# Shaping a minibinder against the antitoxin HicB

The target is the antitoxin HicB from Nocardiaceae, and the sequence used here may be one domain of it. The binding site takes in the edge and face of a beta sheet, a short loop and a neighboring helix.

Target sequence: MKVTAHAVRIGEWWTVDVPEVDGLFIPAKRLDQIPAMVADAAALLTEVAADQVEVTLDYDLGDPAVLRNIAEAKQRSAEAQRAVEKASRLSRALVRDLRARGLSVRDVATILEISHQRVAQLDKEHTTT

Starting binder, 78 residues: DKDLIPLSFPVFMPFGGKPYLWYVRLYRSGRVEIEFIKVIGEDPNVSEEEFKEAVEDLEDFLYAQRDFFSKKLEKFLQ

Modelled complex:
């Protein structure tokens, strides 16, 4: 069962309405509380199990620029995570190559400007294929 | 008549650490009816004083949000 929880901030409350569940209303203090509250209430009103209720939270902050900035920040964070993962793969390949050329763990650490403990860790992570 | 068909909806409102389920009916005249359905849980013991407080809290919520609910009622009646 898929439902949308429409949350609007009015005073100190998030006023949540759920049209798919008989126009259910829920006053909530925090956004993170809403999916569980909706699932519980929907289960009681429709006799569908709470773990079978899929809740999409649709909140209104009243400012499209803020919502755009949130989306951009999330995109930048995902890009940064991918860059970290790529750098780790490159470093692991370099550690393997330099170690295969006979360089010590400490020499590799000096060349790559990382700790010798990090070099040892990368050298232990899968040495095949 | 203005009061023939209310806008009716359930309200799930947790107060005092106990989740309450209500049905609320809003009438064009401004009349509001509140129906208690249940407290959710295996042992929903509620004192008369706690219940009175829960009703007052629901009424306060409906009043604080009255402009929001008035707009919804007008849209429903269109």
């Amino acid at each position: 069962m898929k439902v949308t929880a429409h949350a609007v901030r009015i005073g100190e409350w998030w006023t949540v309405d759920v049209p798919e569940v008989d126009g259910l209303f829920i006053p909530a203090k925090r956004l993170d509380q809403i999916p569980a509250m909706v699932a519980d209430a929907a289960a009681l009103l429709t006799e569908v199990a709470a773990d079978q209720v899929e809740v999409t939270l649709d909140y209104d902050l009243g400012d499209p620029a803020v919502l755009r900035n949130i989306a951009e920040a999330k995109q930048r964070s995902a890009e940064a995570q991918r860059a970290v993962e790529k750098a780790s793969r490159l470093s692991r390949a370099l550690v393997r190559d330099l170690r295969a050329r006979g360089l010590s763990v400490r020499d590799v650490a000096t060349i790559l400007e990382i700790s010798h403990q990090r070099v040892a860790q990368l050298d232990k992570e899968h040495t095949t294929t | 008549d203005k009061d023939l068909i209310p806008l009716s909806f359930p309200v799930f409102m947790p107060f005092g650490g106990k989740p309450y389920l209500w049905y609320v009916r809003l009438y064009r005249s401004g009349r509001v009816e509140i129906e208690f359905i249940k407290v959710i849980g295996e042992d929903p013991n509620v004192s008369e004083e706690e219940f009175k407080e829960a009703v007052e809290d629901l009424e306060d919520f409906l009043y604080a949000q009255r402009d929001f609910f008035s707009k919804k009622l007008e849209k429903f009646l269109q």

The binder's first strand pairs with the target's sheet through backbone hydrogen bonds to target F25, while its helix lies across target I10, T15, F25 and P27. All structures and binding outcomes here are computed, with none measured in the lab. Every mutation is in the binder, and each mutant is built from and compared with the incumbent, the best design so far.

## The face of the target's sheet

Binder F9 rests on target F25, and binder F61 on target P27. What is the predicted effect of F9M with F61L on binding?

Decline, and a large one. The mutant has no reliable pose. Losing two aromatic rings may loosen the fit against the sheet, though neither mutation can be blamed alone.

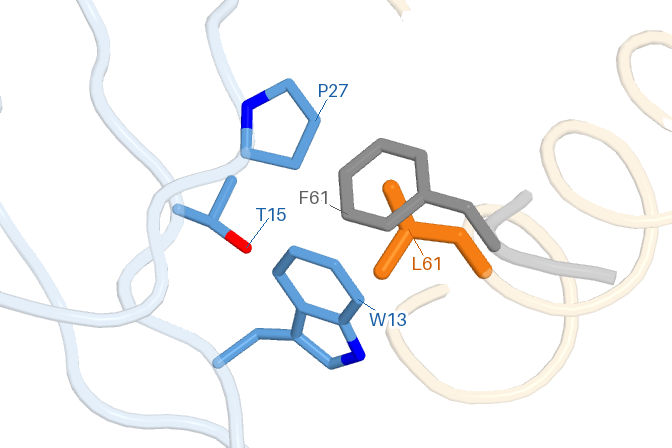
F61L near target W13, T15 and P27, with the old side chain in gray, the new one in orange and target residues in blue. Throughout, dashed lines are the polar contacts of just the one model drawn; the text counts only contacts that most of the models share.

Briefly, what do F61E and K72F, replacing residues that touch target P27 and F25 respectively, do to binding?

They are predicted to impair it severely, leaving the binder's placement uncertain. A charged glutamate probably suits the nonpolar proline ring poorly, but losing the lysine may also matter.

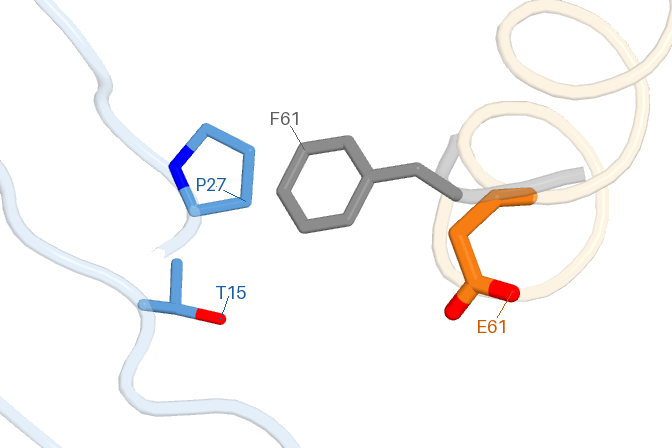
F61E near target T15 and P27, with the mutant laid onto the earlier design's pose.

True or false: F9W, enlarging the ring that meets target F25, would outperform the incumbent?

False, it is expected to underperform. No dependable pose emerges to explain why, although tryptophan may be too bulky beside the paired strands.

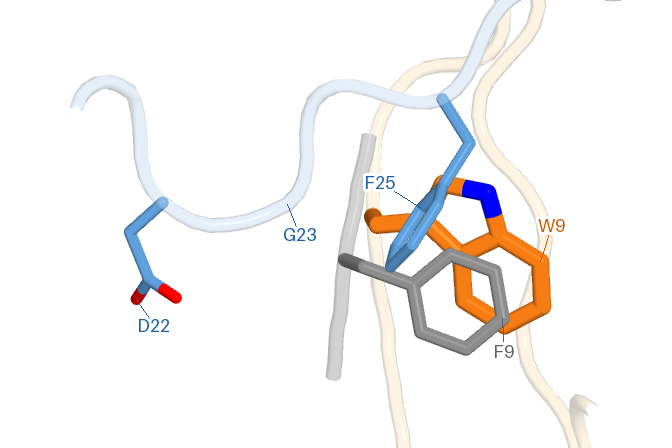
F9W beside target D22, G23 and F25.

Binder S8 grazes target D22, while binder Q65 lies against target I10 and hydrogen-bonds to its backbone. Which word describes modelled binding after S8H with Q65L?

Decline. The new contacts cannot be assigned. Leucine's side chain cannot form a hydrogen bond, a plausible cost, but its effect is inseparable from the histidine's.

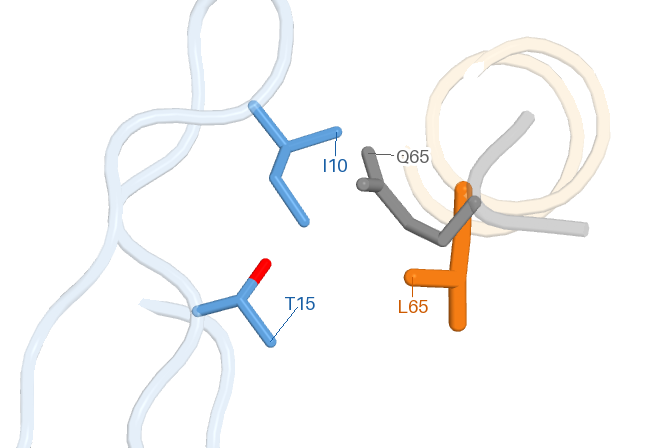
Q65L beside target I10 and T15.

Binder F68 spans target I10, T15 and F25. In short, how does F68S affect binding?

It weakens predicted binding, and the mutant finds no convincing position. Serine is probably too small and polar to cover this largely hydrophobic patch.

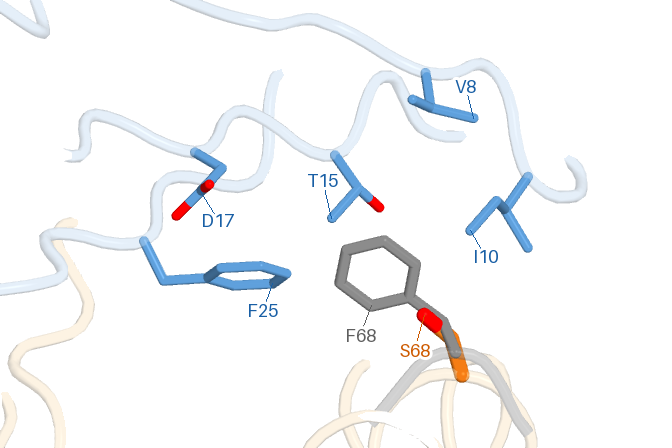
F68S among target V8, I10, T15, D17 and F25.

## The binder's strands and helix

Binder P14, on the first strand, touches target M37. Is it true that P14L would outperform the incumbent?

True, by a wide predicted margin, and it becomes the incumbent. Leucine touches the same methionine, so that contact alone does not explain the gain. Removing proline may let the strand sit more naturally, or the larger side chain may fit better.

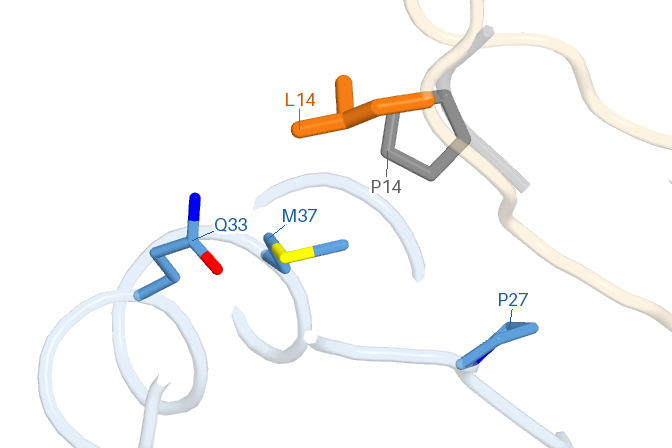
P14L near target P27, Q33 and M37.

F68R replaces the ring covering target I10, T15 and F25. What is the computed consequence for binding?

Decline, a steep one. Arginine forms a salt bridge with target D17, but binder K72 loses its own bridge to that residue. Binder F61 also leaves target W13, and binder Q65 loses its hydrogen bond to target I10. Trading one salt bridge for another apparently cannot repay the lost hydrophobic cover.

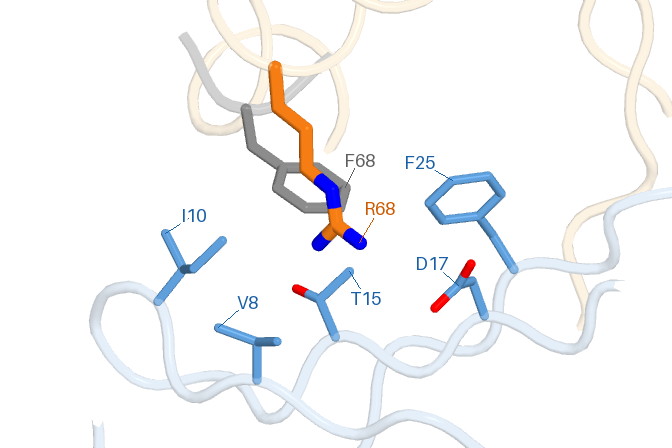
F68R among target V8, I10, T15, D17 and F25.

Binder M13 lies against target W13 and P27, and binder F68 against target I10, T15 and F25. Briefly, what do M13I and F68V mean for binding?

They impair it greatly in the prediction, which yields no trustworthy pose. Valine may be too short to replace the ring, consistent with the other losses at binder position 68, though isoleucine could contribute.

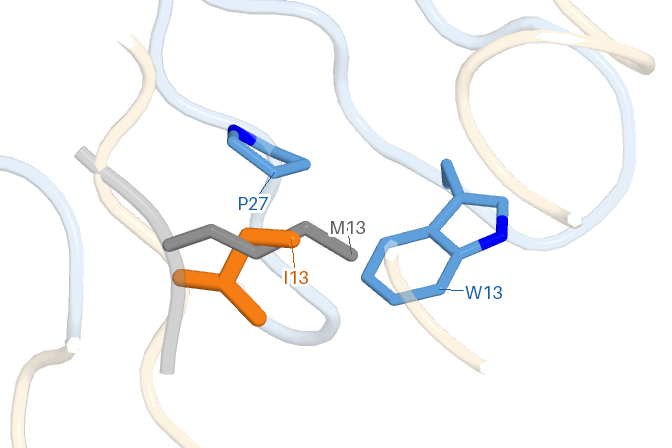
M13I beside target W13 and P27.

Binder K38, on the third strand, has no lasting contact with the target. True or false: K38M would beat the incumbent?

False, the two are predicted to tie, so lysine stays. Methionine makes no persistent contact either, which probably explains the indifference.

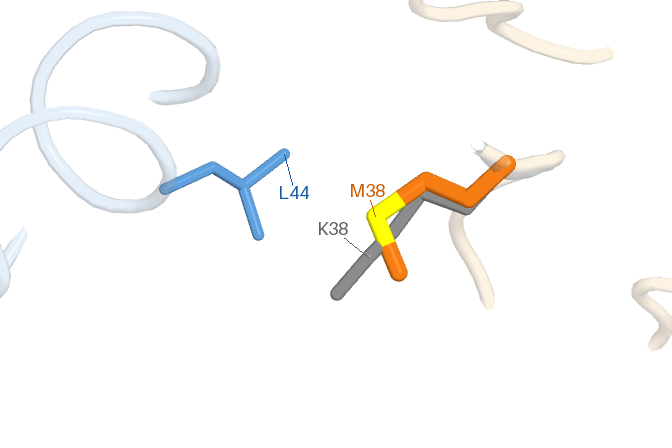
K38M with target L44.

Binder F69 reaches from the helix to target F25. What verdict sums up expected binding after F69R?

Decline, and a severe one. Arginine has no stable partner on the target, and binder P10 and L21 lose touch with target D22 and L45 respectively. The phenylalanine seems to help seat the binder's strands as well as its helix.

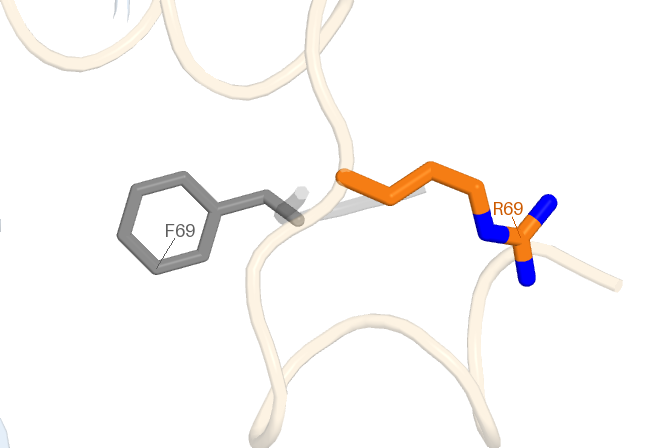
F69R, with the old binder laid onto the new pose.

## Either side of the paired strands

Binder Y23 hydrogen-bonds to target D22, and binder Q65 to the backbone of target I10. In brief, how do Y23R and Q65S affect binding?

They improve predicted binding, and both are carried forward. Arginine makes a salt bridge with target D22, while serine stays against target I10 and hydrogen-bonds to target T15. Charge pairing or the short hydroxyl contact could each be responsible.

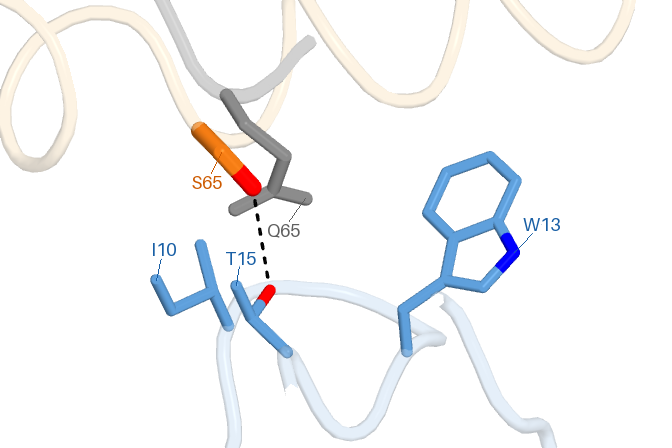
Q65S near target I10, W13 and T15.

Binder F9 touches target F25, while binder F12 bonds to that residue's backbone and leans on target M37, D40 and A41. Would F9L with F12W outperform the incumbent?

No, it is predicted to fall far behind. Tryptophan keeps the backbone bond but leaves the target's helix, and leucine makes no lasting contact. Binder P10 loses its backbone bond to target F25 and its contacts with target D22 and L24, although binder D60 gains a hydrogen bond to target W13. The larger ring may fit poorly and displace the strand, but F9L could share the blame.

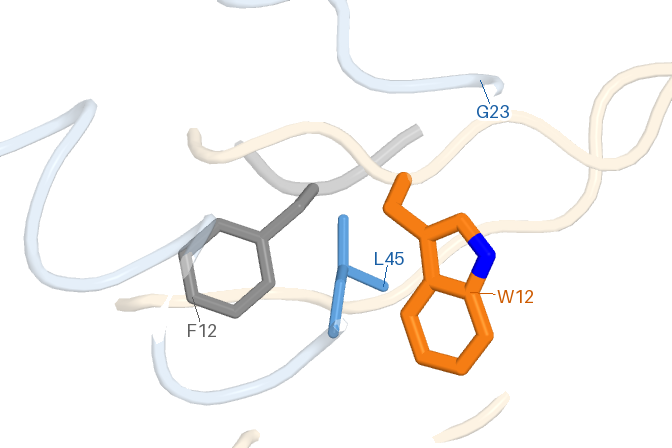
F12W with target G23 and L45, the old binder laid onto the new pose.

Binder M13 contacts target W13 and P27, and binder I40, in a loop, contacts target L44. What is the predicted result of M13Q with I40T?

Improvement, and both mutations join the incumbent. Glutamine keeps only the contact with target P27, threonine still meets target L44, and binder L14 slips away from target M37. These contacts do not explain the gain, though polar side chains may suit partly exposed positions.

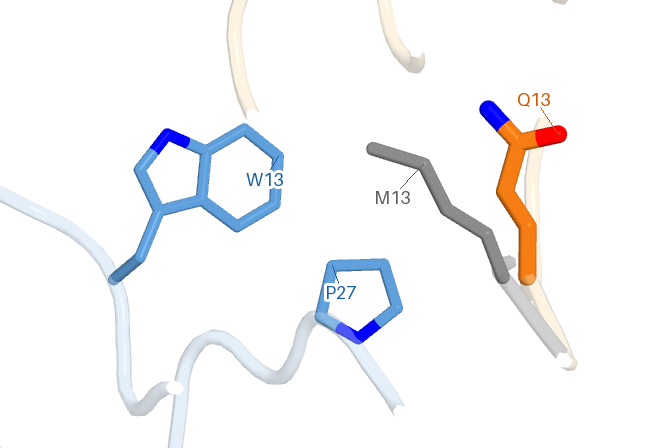
M13Q beside target W13 and P27.

Binder D57 touches target W13, and binder F61 covers target W13, T15 and P27. Briefly, what do D57E and F61W do to binding?

They have no appreciable predicted effect and are not kept. Both positions retain their partners, and tryptophan adds contact with target F25 and a hydrogen bond to target T15, while binder V11 loses target P27. There seems to be room for a larger aromatic here, without an evident reward.

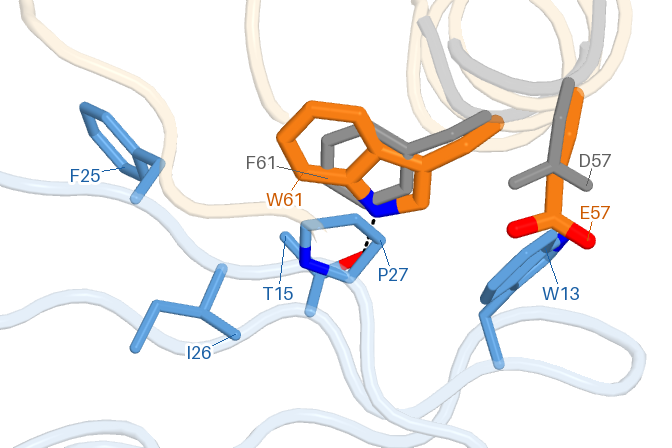
F61W and D57E among target W13, T15, F25, I26 and P27.

Binder L21, on the second strand, rests against target L45. True or false: L21V would outperform the incumbent?

False, modelled binding is about equal, and leucine remains. Valine only brushes target L44 and L45, suggesting that close contact here contributes little.

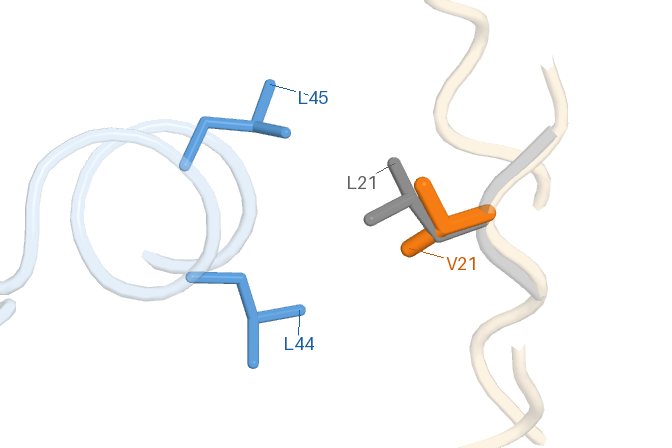
L21V beside target L44 and L45.

## The target's loop and edge strand

Binder D3 has no regular target partner, whereas binder P10 nestles against target D22, L24 and L45 and bonds to the backbone of target F25. Which word describes the predicted binding change from D3S with P10L?

None, so the incumbent stands. Serine also lacks a partner. Leucine keeps target L45 and the F25 bond, and adds a backbone bond to target G23, probably using the amide hydrogen that proline lacks. Binder L14 regains target M37, but binder V11, Q13 and L21 lose target F25, P27 and L45 respectively, perhaps cancelling the gains.

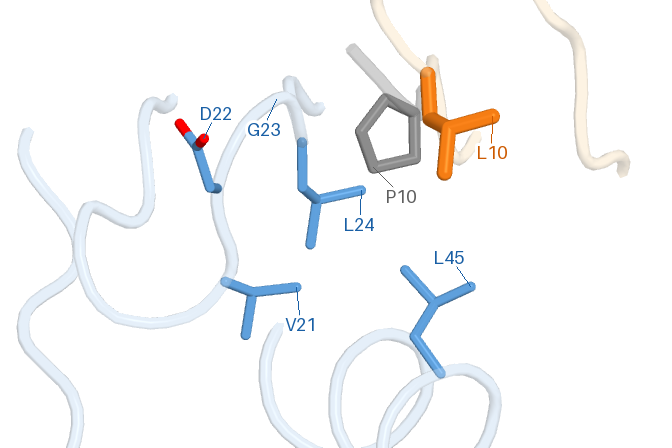
P10L near target V21, D22, G23, L24 and L45.

P10F replaces that same proline, and R23L replaces the arginine paired with target D22. In short, what happens to binding?

The prediction hardly moves, and neither mutation is adopted. Phenylalanine touches target L45 and makes backbone bonds to target G23 and F25, while leucine finds no steady partner. Binder F9 gains target G23, and binder V11 and Q13 lose target F25 and P27 respectively. The salt bridge appears dispensable, at least in this combination.

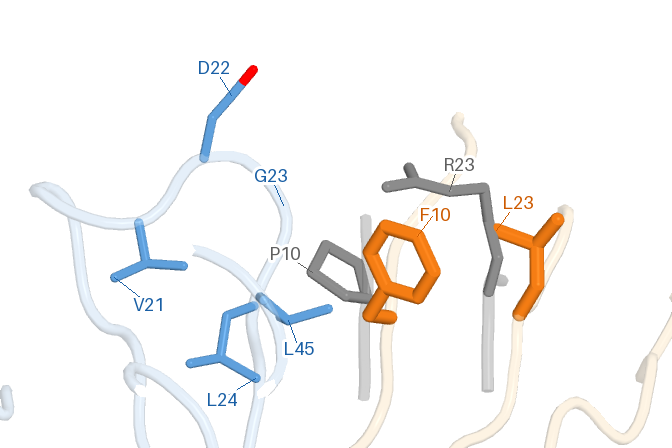
P10F and R23L near target V21, D22, G23, L24 and L45.

Is it true that P10M alone, replacing the proline against target D22, L24 and L45, would beat the incumbent?

No, a tie is predicted, and proline stays. Methionine makes backbone bonds to target G23 and F25, and binder F9 and L14 pick up target G23 and M37 respectively. Binder V11 and Q13 again lose target F25 and P27, and binder R23 loses its salt bridge. Longer strand pairing seems to be offset by losses nearby.

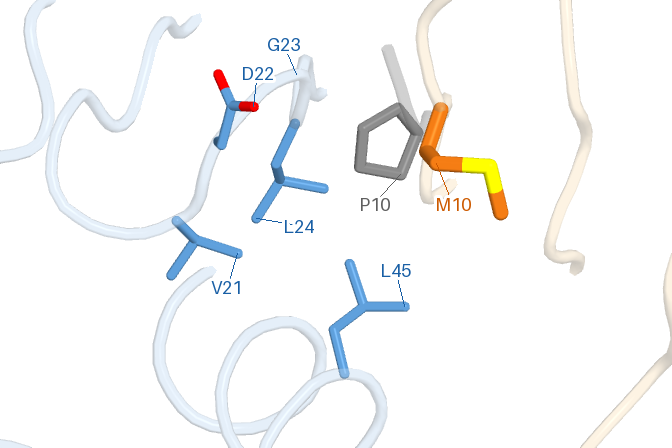
P10M near target V21, D22, G23, L24 and L45.

Binder F9 meets target F25, and the ring of binder F12 lies on target M37, D40, A41 and L44. What change in binding is expected from F9Q with F12Y?

None, and the incumbent is retained. Glutamine touches target G23 and F25. Tyrosine keeps the backbone bond and helix contacts, adding target I26 and a hydrogen bond to target D40, while binder V11 loses target P27. Either binder position 9 can do without a ring, or the tyrosine compensates.

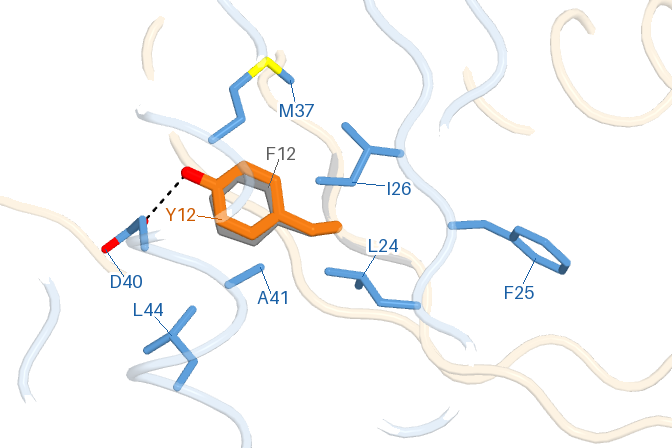
F12Y among target L24, F25, I26, M37, D40, A41 and L44.

## The whole interface

The best design carries M13Q, P14L, Y23R, I40T and Q65S. Its interface is modelled with confidence, and it is predicted to bind far better than the starting binder.

Final sequence: DKDLIPLSFPVFQLFGGKPYLWRVRLYRSGRVEIEFIKVTGEDPNVSEEEFKEAVEDLEDFLYASRDFFSKKLEKFLQ

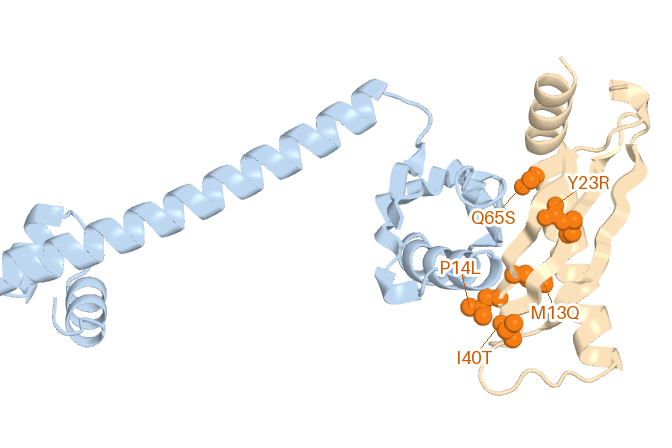
The final complex, with the target in pale blue, the binder in pale orange and side chains that differ from the start as orange spheres.

What does this target want from a binder?

The predictions favor a strand that pairs with the backbone of target F25 through binder positions 10 and 12, backed by a helix that lays aromatic rings across the target's sheet. Binder F68 and F69 have the clearest support, together covering target I10, T15 and F25. Paired mutations suggest phenylalanine or tryptophan at binder position 61, and phenylalanine or tyrosine at position 12, facing the target's helix. Leucine is strongly favored over proline at position 14, even though its contact with target M37 does not persist in the best design.

Around this core, the predictions favor polar binder residues, supported only as pairs: R23 with S65, facing target D22 and T15, and Q13 with T40, facing target P27 and L44. Binder position 10 accepts several nonpolar side chains, and positions 3, 21 and 38 tolerate the replacements tried.

The predictions argue against small or charged replacements for the helix's aromatic residues, against tryptophan at binder position 9 and, less certainly, against it at position 12. An added hydrogen bond or salt bridge does not by itself raise predicted affinity, so each is best weighed against the contacts it displaces.